# A nanobody interface on a Gillisia HPt domain

The binder covers a largely helical surface of an HPt domain-containing protein from Gillisia, where a hydrophobic patch lies among polar and charged residues. All structures and binding effects here come from a prediction model, so they are plausible estimates and not measurements.

Target sequence: MPELPTLDTIKEISSGDKKFEKRLVSIIKRELPLEIEQYNKDFEADSLKKVADIVHKLNHKINIFGLGEGSRKAVDFENELRSGSSEMKNEFDAILETMSRFLNTL

Starting nanobody (VHH): QVQLQESGGGLVQAGGSLRLSCTYSGQISNINMMGWFRQAPGKERETVATILISIGLAQYADAVKGRFTISRDNAKDTVYLEMNSLKPEDTAVYYCASIVVEGNRKKIGNWGQGTQVTVSS

Modelled complex:
């Protein structure tokens, strides 16, 4: 069963403050595409330590969308990258695509 | 487990300033937010400020708005509370806490040991 992103985590973080919620979504809309772009650049440059660093940042957003299994995979991918391997890239890219599609519906 | 270490408390005169620090370590990948809380003698522990670690977006209790600033330095796994225009009412033990969201519920992950802030008239 594919895990689906939701706004539930964002709403819990916001604690009923709709202005805070809107501001948080706005920041994610700005930051996520830039972080994905940096991820792709670092990967193309074969800078796996830099890729691991940006995967760490992306995982914060994976958690914010309530993607618990995706977050566990992101941790595993980050560890793999710091060890010099990238076998989980396709799995991780699928998580990024899922977040991007969800974000576009907001 | 997450370990939290606060510092920066002390005695200060009304109108003064202090900066509290909280360094967190251990299993920090699950932390969504960090917060500062305080407890005065005979009162319940209350939220002072929280910050979303990934974004840096903060929320404040009304009593401290405009006087306190929470911030974070993710490179050092540290959050700060800059306390300005301190009042005797701000006297309390200040606690740092990690905040984890599991599913759609917030919970305190770990508490720090607390640091005393005393504001004299």

Numbering is sequential along each chain and follows no antibody scheme. Every substitution is in the binder, and each variant is built on and compared with the current lead, initially the starting nanobody.

## The CDR2 and CDR3 footprint

Leu52→Tyr in CDR2 with Asn104→Phe in CDR3 is expected to give a much weaker binder. Leu52 rests against target Ile13 and Leu24, and Asn104 against target Asp8. The variant cannot be placed reliably, and neither substitution can be blamed alone.

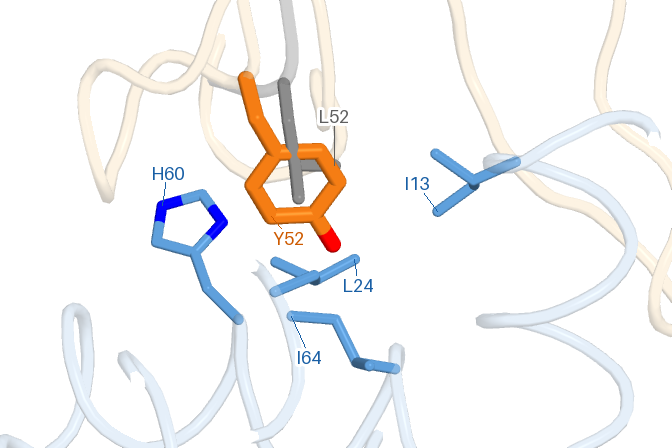
Leu52→Tyr, with the old side chain gray, the new one orange, and target Ile13, Leu24, His60 and Ile64 blue. Throughout, dashed lines are the polar contacts of just the one model drawn; a bond that most other predictions lack is treated as absent in the text.

With Val101→Arg in CDR3, a far weaker binder is also expected. Valine touches target Thr9, while the arginine variant has no dependable binding geometry. A long, charged side chain may not fit here.

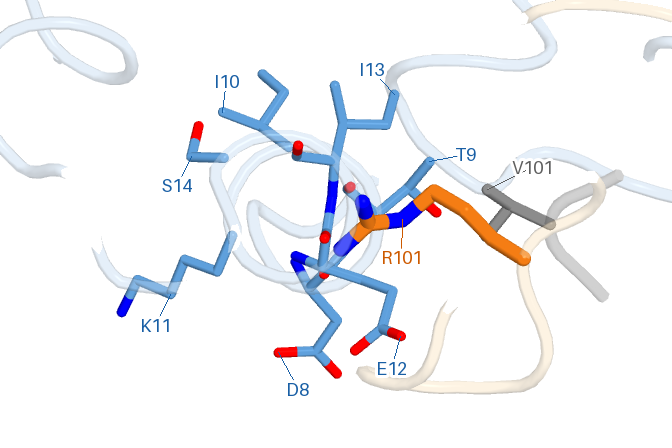
Val101→Arg overlaid on the earlier pose, beside target residues Asp8 through Ser14.

The Leu57→Lys variant is expected to be a weaker binder. This CDR2 leucine lies across target Phe20, Arg23, Leu24 and Ile27. Lysine keeps only the packing against Phe20 and Leu24 and brings a positive charge near Arg23, probably trading hydrophobic contact for repulsion.

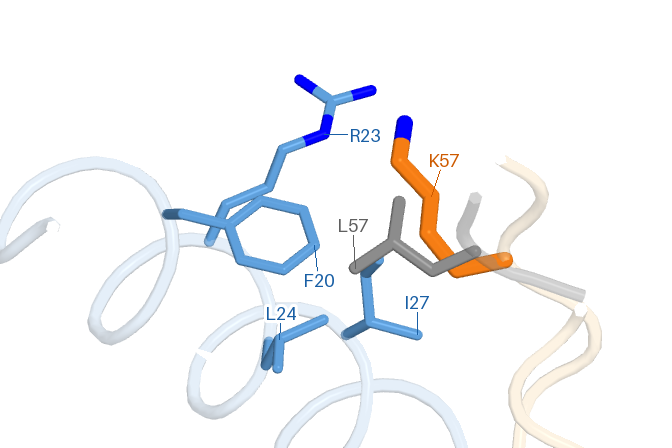
Leu57→Lys with target Phe20, Arg23, Leu24 and Ile27.

Lys106→Gln in CDR3 is expected to yield a weaker binder. Both residues pack against target Glu12 and hydrogen-bond to it through their backbone. Glutamine adds a bond to the Glu12 backbone but loses lysine's bond to target Ser15.

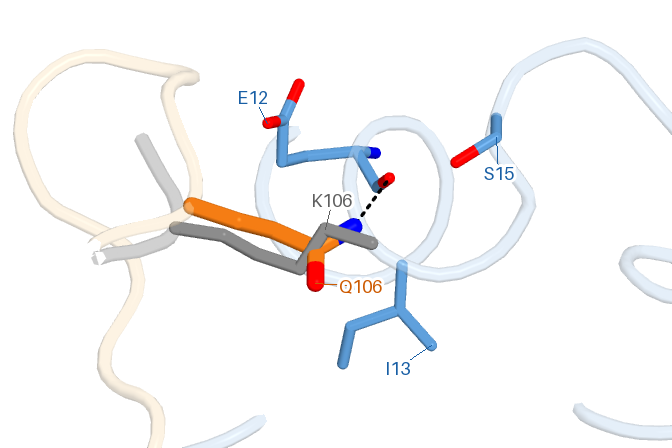
Lys106→Gln with target Glu12, Ile13 and Ser15.

Combining Ser54→Arg in CDR2 with Lys106→Gly is expected to make a much weaker binder. Ser54 touches target His60, and Lys106 engages target Glu12 and Ser15. No trustworthy complex emerges for the variant, and the two effects cannot be separated.

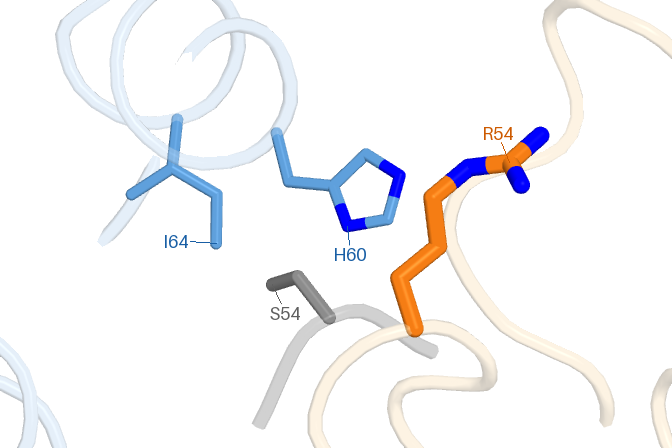
Ser54→Arg with target His60 and Ile64.

Ser54→Asp is expected to give a stronger binder and becomes the current lead. Aspartate keeps the packing against target His60 and adds a hydrogen bond to it, which may explain the gain. Binder Val101 meanwhile loses contact with target Thr9.

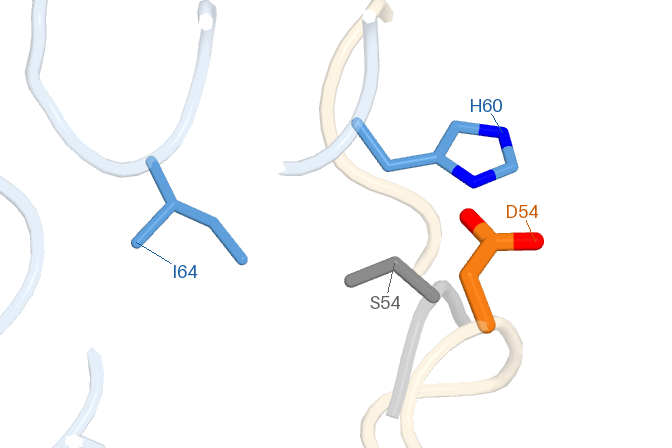
Ser54→Asp with target His60 and Ile64.

Adding Lys106→Leu is expected to produce a stronger binder, and it is carried forward. Leucine gives up the bond to target Ser15 but packs against target Ile13 as well as Glu12. Given the glutamine result, nonpolar contact seems more useful here than extra polar bonds. Elsewhere, binder Asn32 gains a hydrogen bond to the backbone of target His60, while binder Asp54 and Gln59 lose theirs to target His60 and Ser14, respectively.

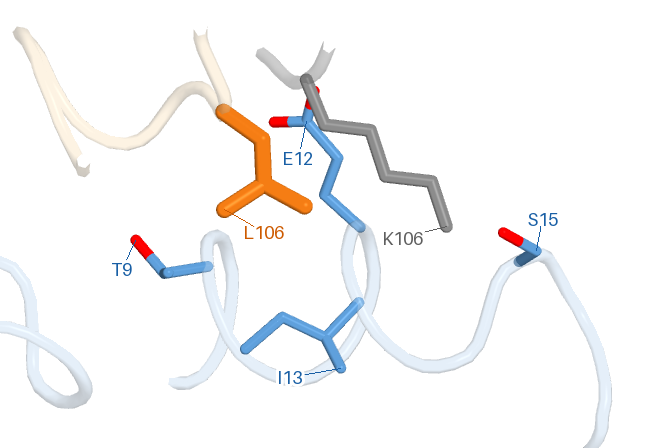
Lys106→Leu with target Thr9, Glu12, Ile13 and Ser15.

## CDR2 on the hydrophobic patch and its rim

For Leu52→Glu, the expectation is a far weaker binder. Leucine covers target Ile13 and Leu24, and the glutamate variant finds no reliable placement. Burying a charge against these hydrocarbon side chains is probably costly.

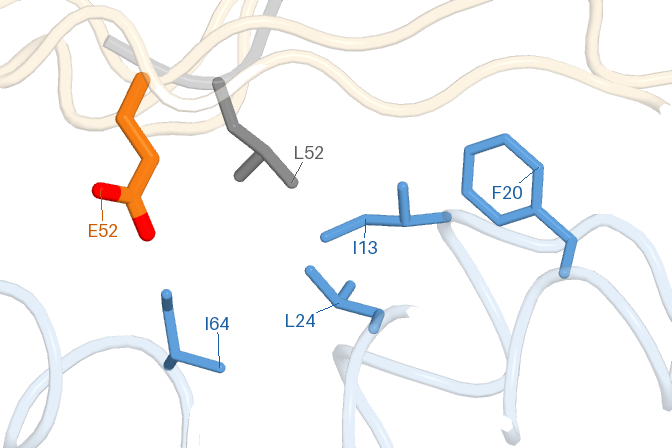
Leu52→Glu with target Ile13, Phe20, Leu24 and Ile64.

The reversion Asp54→Ser is expected to be a weaker binder. In the current lead, Asp54 forms salt bridges with target Lys57 and Lys61, although it also lies near target Glu31 and Glu35. Serine keeps only the packing against target His60, and binder Asn32 loses its bond to that residue's backbone. Attraction to the lysines appears to outweigh repulsion from the glutamates.

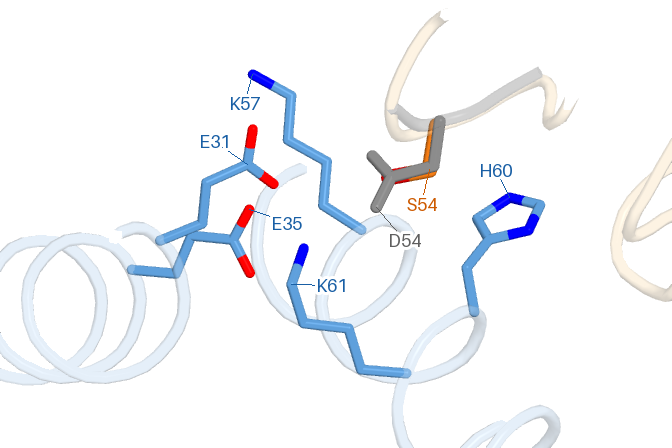
Asp54→Ser with target Glu31, Glu35, Lys57, His60 and Lys61.

Gln59→Leu is expected to make a much weaker binder. Glutamine hydrogen-bonds to the backbone of target Ile13 and touches target Phe20. Leucine loses that bond and contacts target Phe20, Leu24 and Ile27 as the nanobody shifts. Despite some new contacts elsewhere, binder Asp54 loses its bridge to target Lys57 and binder Ile55 leaves target Ile27, suggesting that glutamine helps set the orientation.

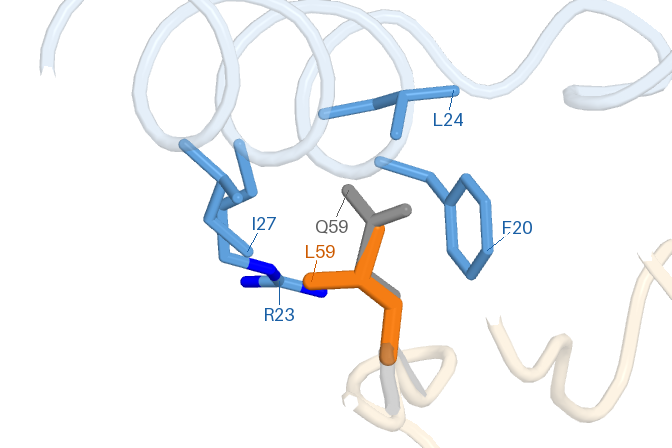
Gln59→Leu with the old binder overlaid on the new pose, beside target Phe20, Arg23, Leu24 and Ile27.

With Asp54→Glu, the nanobody is expected to be about as strong a binder, and the current lead keeps aspartate. Glutamate touches target His60, but the salt bridges and binder Asn32's bond to His60 disappear. These contacts do not explain why it fares better than serine, though negative charge may help at longer range.

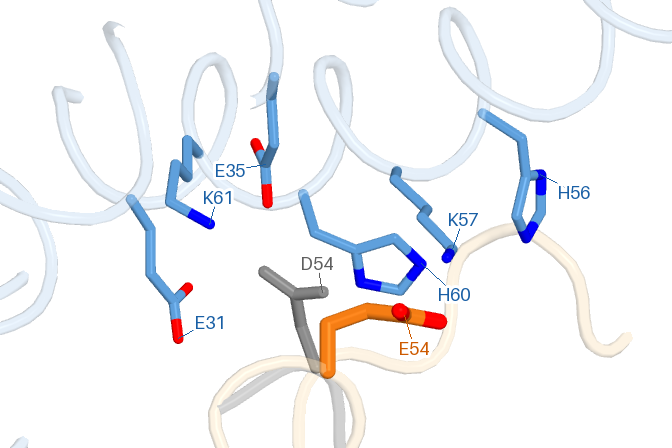
Asp54→Glu with target Glu31, Glu35, Lys57, His60 and Lys61.

## CDR1 and CDR3 along the helices

Together, Ser29→Gln in CDR1 and Val101→Ile are expected to give a stronger binder, and both enter the current lead. Serine only grazes target His56. Glutamine packs against target His56, Val75 and Glu78, hydrogen-bonds to Glu78 and Asn79, and bonds through its backbone to target Asn59. Isoleucine keeps valine's contact with target Thr9 and also reaches target Asn63 and Ile64. Binder Asn32 and Asn104 gain hydrogen bonds to Asn63 and Thr9, respectively. Both larger side chains plausibly fill unused space, but their separate contributions are unknown.

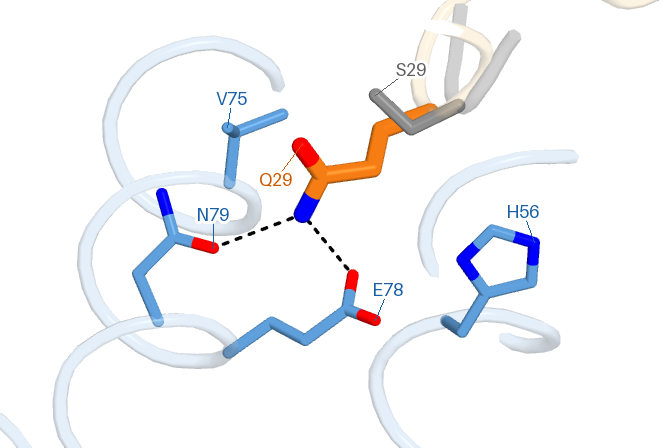
Ser29→Gln with target His56, Val75, Glu78 and Asn79.

## CDR2 and the CDR3 edge near target Asp8

The variant pairing Asp54→Glu with Gln59→Thr is expected to be a weaker binder. Packing against target His60 and Phe20 survives, but the salt bridges and the bond to the target Ile13 backbone go, as do two CDR1 hydrogen bonds. Glutamate alone is about neutral in the earlier lead, so threonine is the likelier cause, though it is not tested alone.

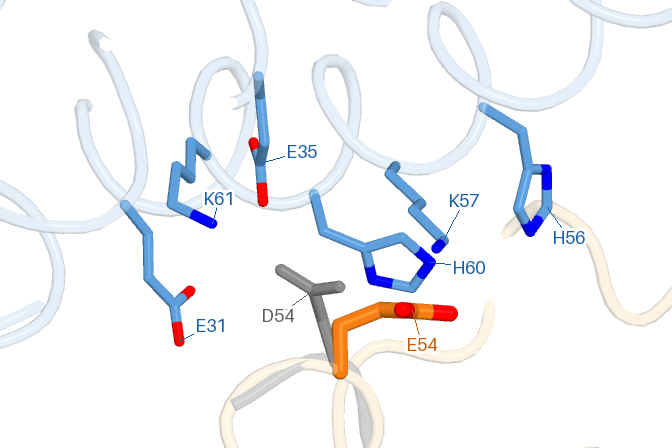
Asp54→Glu with target His56, Lys57, His60 and Lys61.

Asp54→Arg is expected to yield a weaker binder. Arginine touches target His60 without the salt bridges, and binder Gln29 loses several contacts. A positive charge probably sits poorly near the two target lysines.

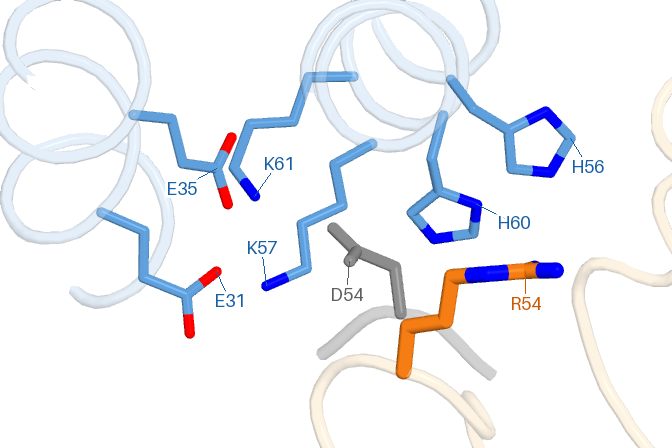
Asp54→Arg with target Glu31, Glu35, Lys57, His60 and Lys61.

On this lead, Gln59→Leu is again expected to give a far weaker binder. No reliable complex is predicted this time. Leucine's side chain cannot hydrogen-bond to the target Ile13 backbone, which fits an orienting role for glutamine.

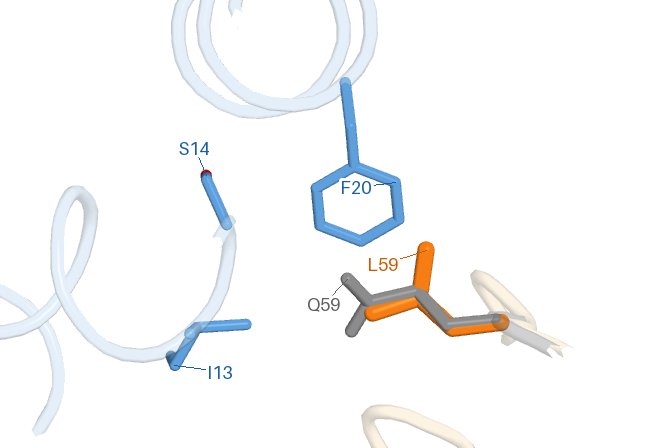
Gln59→Leu overlaid on the earlier pose, beside target Ile13, Ser14 and Phe20.

From Ile55→Leu with Asn104→Asp, a much weaker binder is expected. Either residue at position 55 touches target Ile27. Aspartate loses asparagine's hydrogen bond to target Thr9 and puts a negative charge beside target Asp8, while binder Gln29 sheds contacts. Repulsion is a plausible cause, but the altered branching at 55 may also matter.

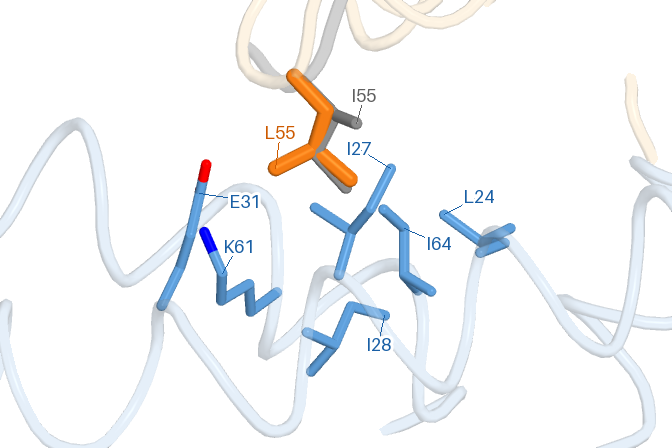
Ile55→Leu with target Leu24, Ile27, Ile28 and Ile64.

The Leu52→Gly variant is expected to be a far weaker binder. Glycine removes the side chain that covers target Ile13 and Leu24, and the nanobody's position becomes uncertain. As with glutamate, the loss of a well-fitting hydrophobic group is the likely cause.

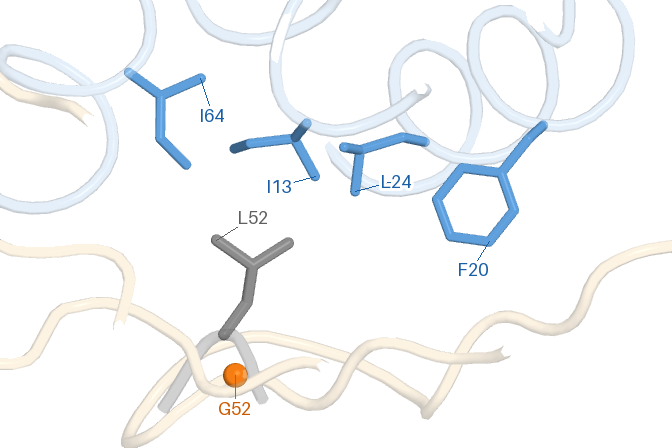
Leu52→Gly with target Ile13, Phe20, Leu24 and Ile64.

Asp54→Trp with Asn104→Tyr is expected to produce a weaker binder. Tryptophan packs against target His56 and His60 and hydrogen-bonds to His60, but forms no salt bridges. Tyrosine keeps the contact with target Asp8, adds target Thr6 and Gly66, and bonds to target Thr9 through its backbone. Binder Gln29 again loses contacts, so the added bulk may come at the expense of the fit elsewhere.

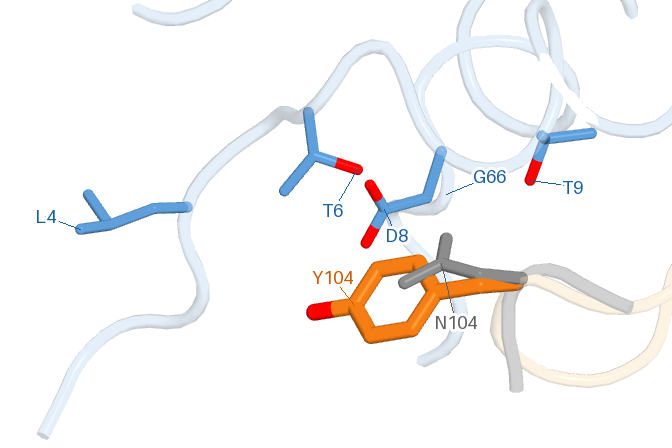
Asn104→Tyr with target Thr6, Asp8, Thr9 and Gly66.

## The whole interface

The best design overall carries Ser29→Gln, Ser54→Asp, Val101→Ile and Lys106→Leu. It is expected to be a much stronger binder than the starting nanobody, and its interface is predicted with confidence.

Final sequence: QVQLQESGGGLVQAGGSLRLSCTYSGQIQNINMMGWFRQAPGKERETVATILIDIGLAQYADAVKGRFTISRDNAKDTVYLEMNSLKPEDTAVYYCASIVIEGNRLKIGNWGQGTQVTVSS

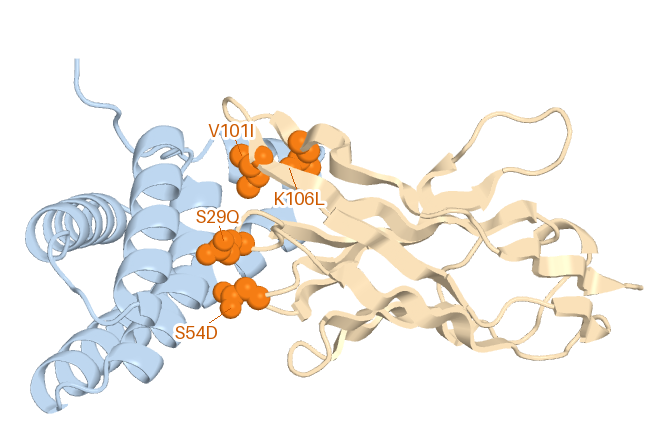
The final complex, with the target pale blue, the binder pale orange and the side chains that differ from the start as orange spheres.

The predictions favor a binder that covers the target's Ile13, Phe20, Leu24 and Ile27 with aliphatic side chains, particularly leucines at 52, 57 and 106. Beside this patch, they favor Gln59 for its hydrogen bond to the target backbone, and an acidic residue at 54 near target Lys57, His60 and Lys61. Binder Gln29 and Ile101, favored as a pair, extend the interface with hydrogen bonds and close packing.

The changes predicted to be worth avoiding are glutamate or glycine at 52, positive charge at 54, 57 or 101, leucine at 59 and glutamine at 106. Asparagine remains the safer choice at 104, beside target Asp8, although its acidic and aromatic replacements appear only alongside other substitutions.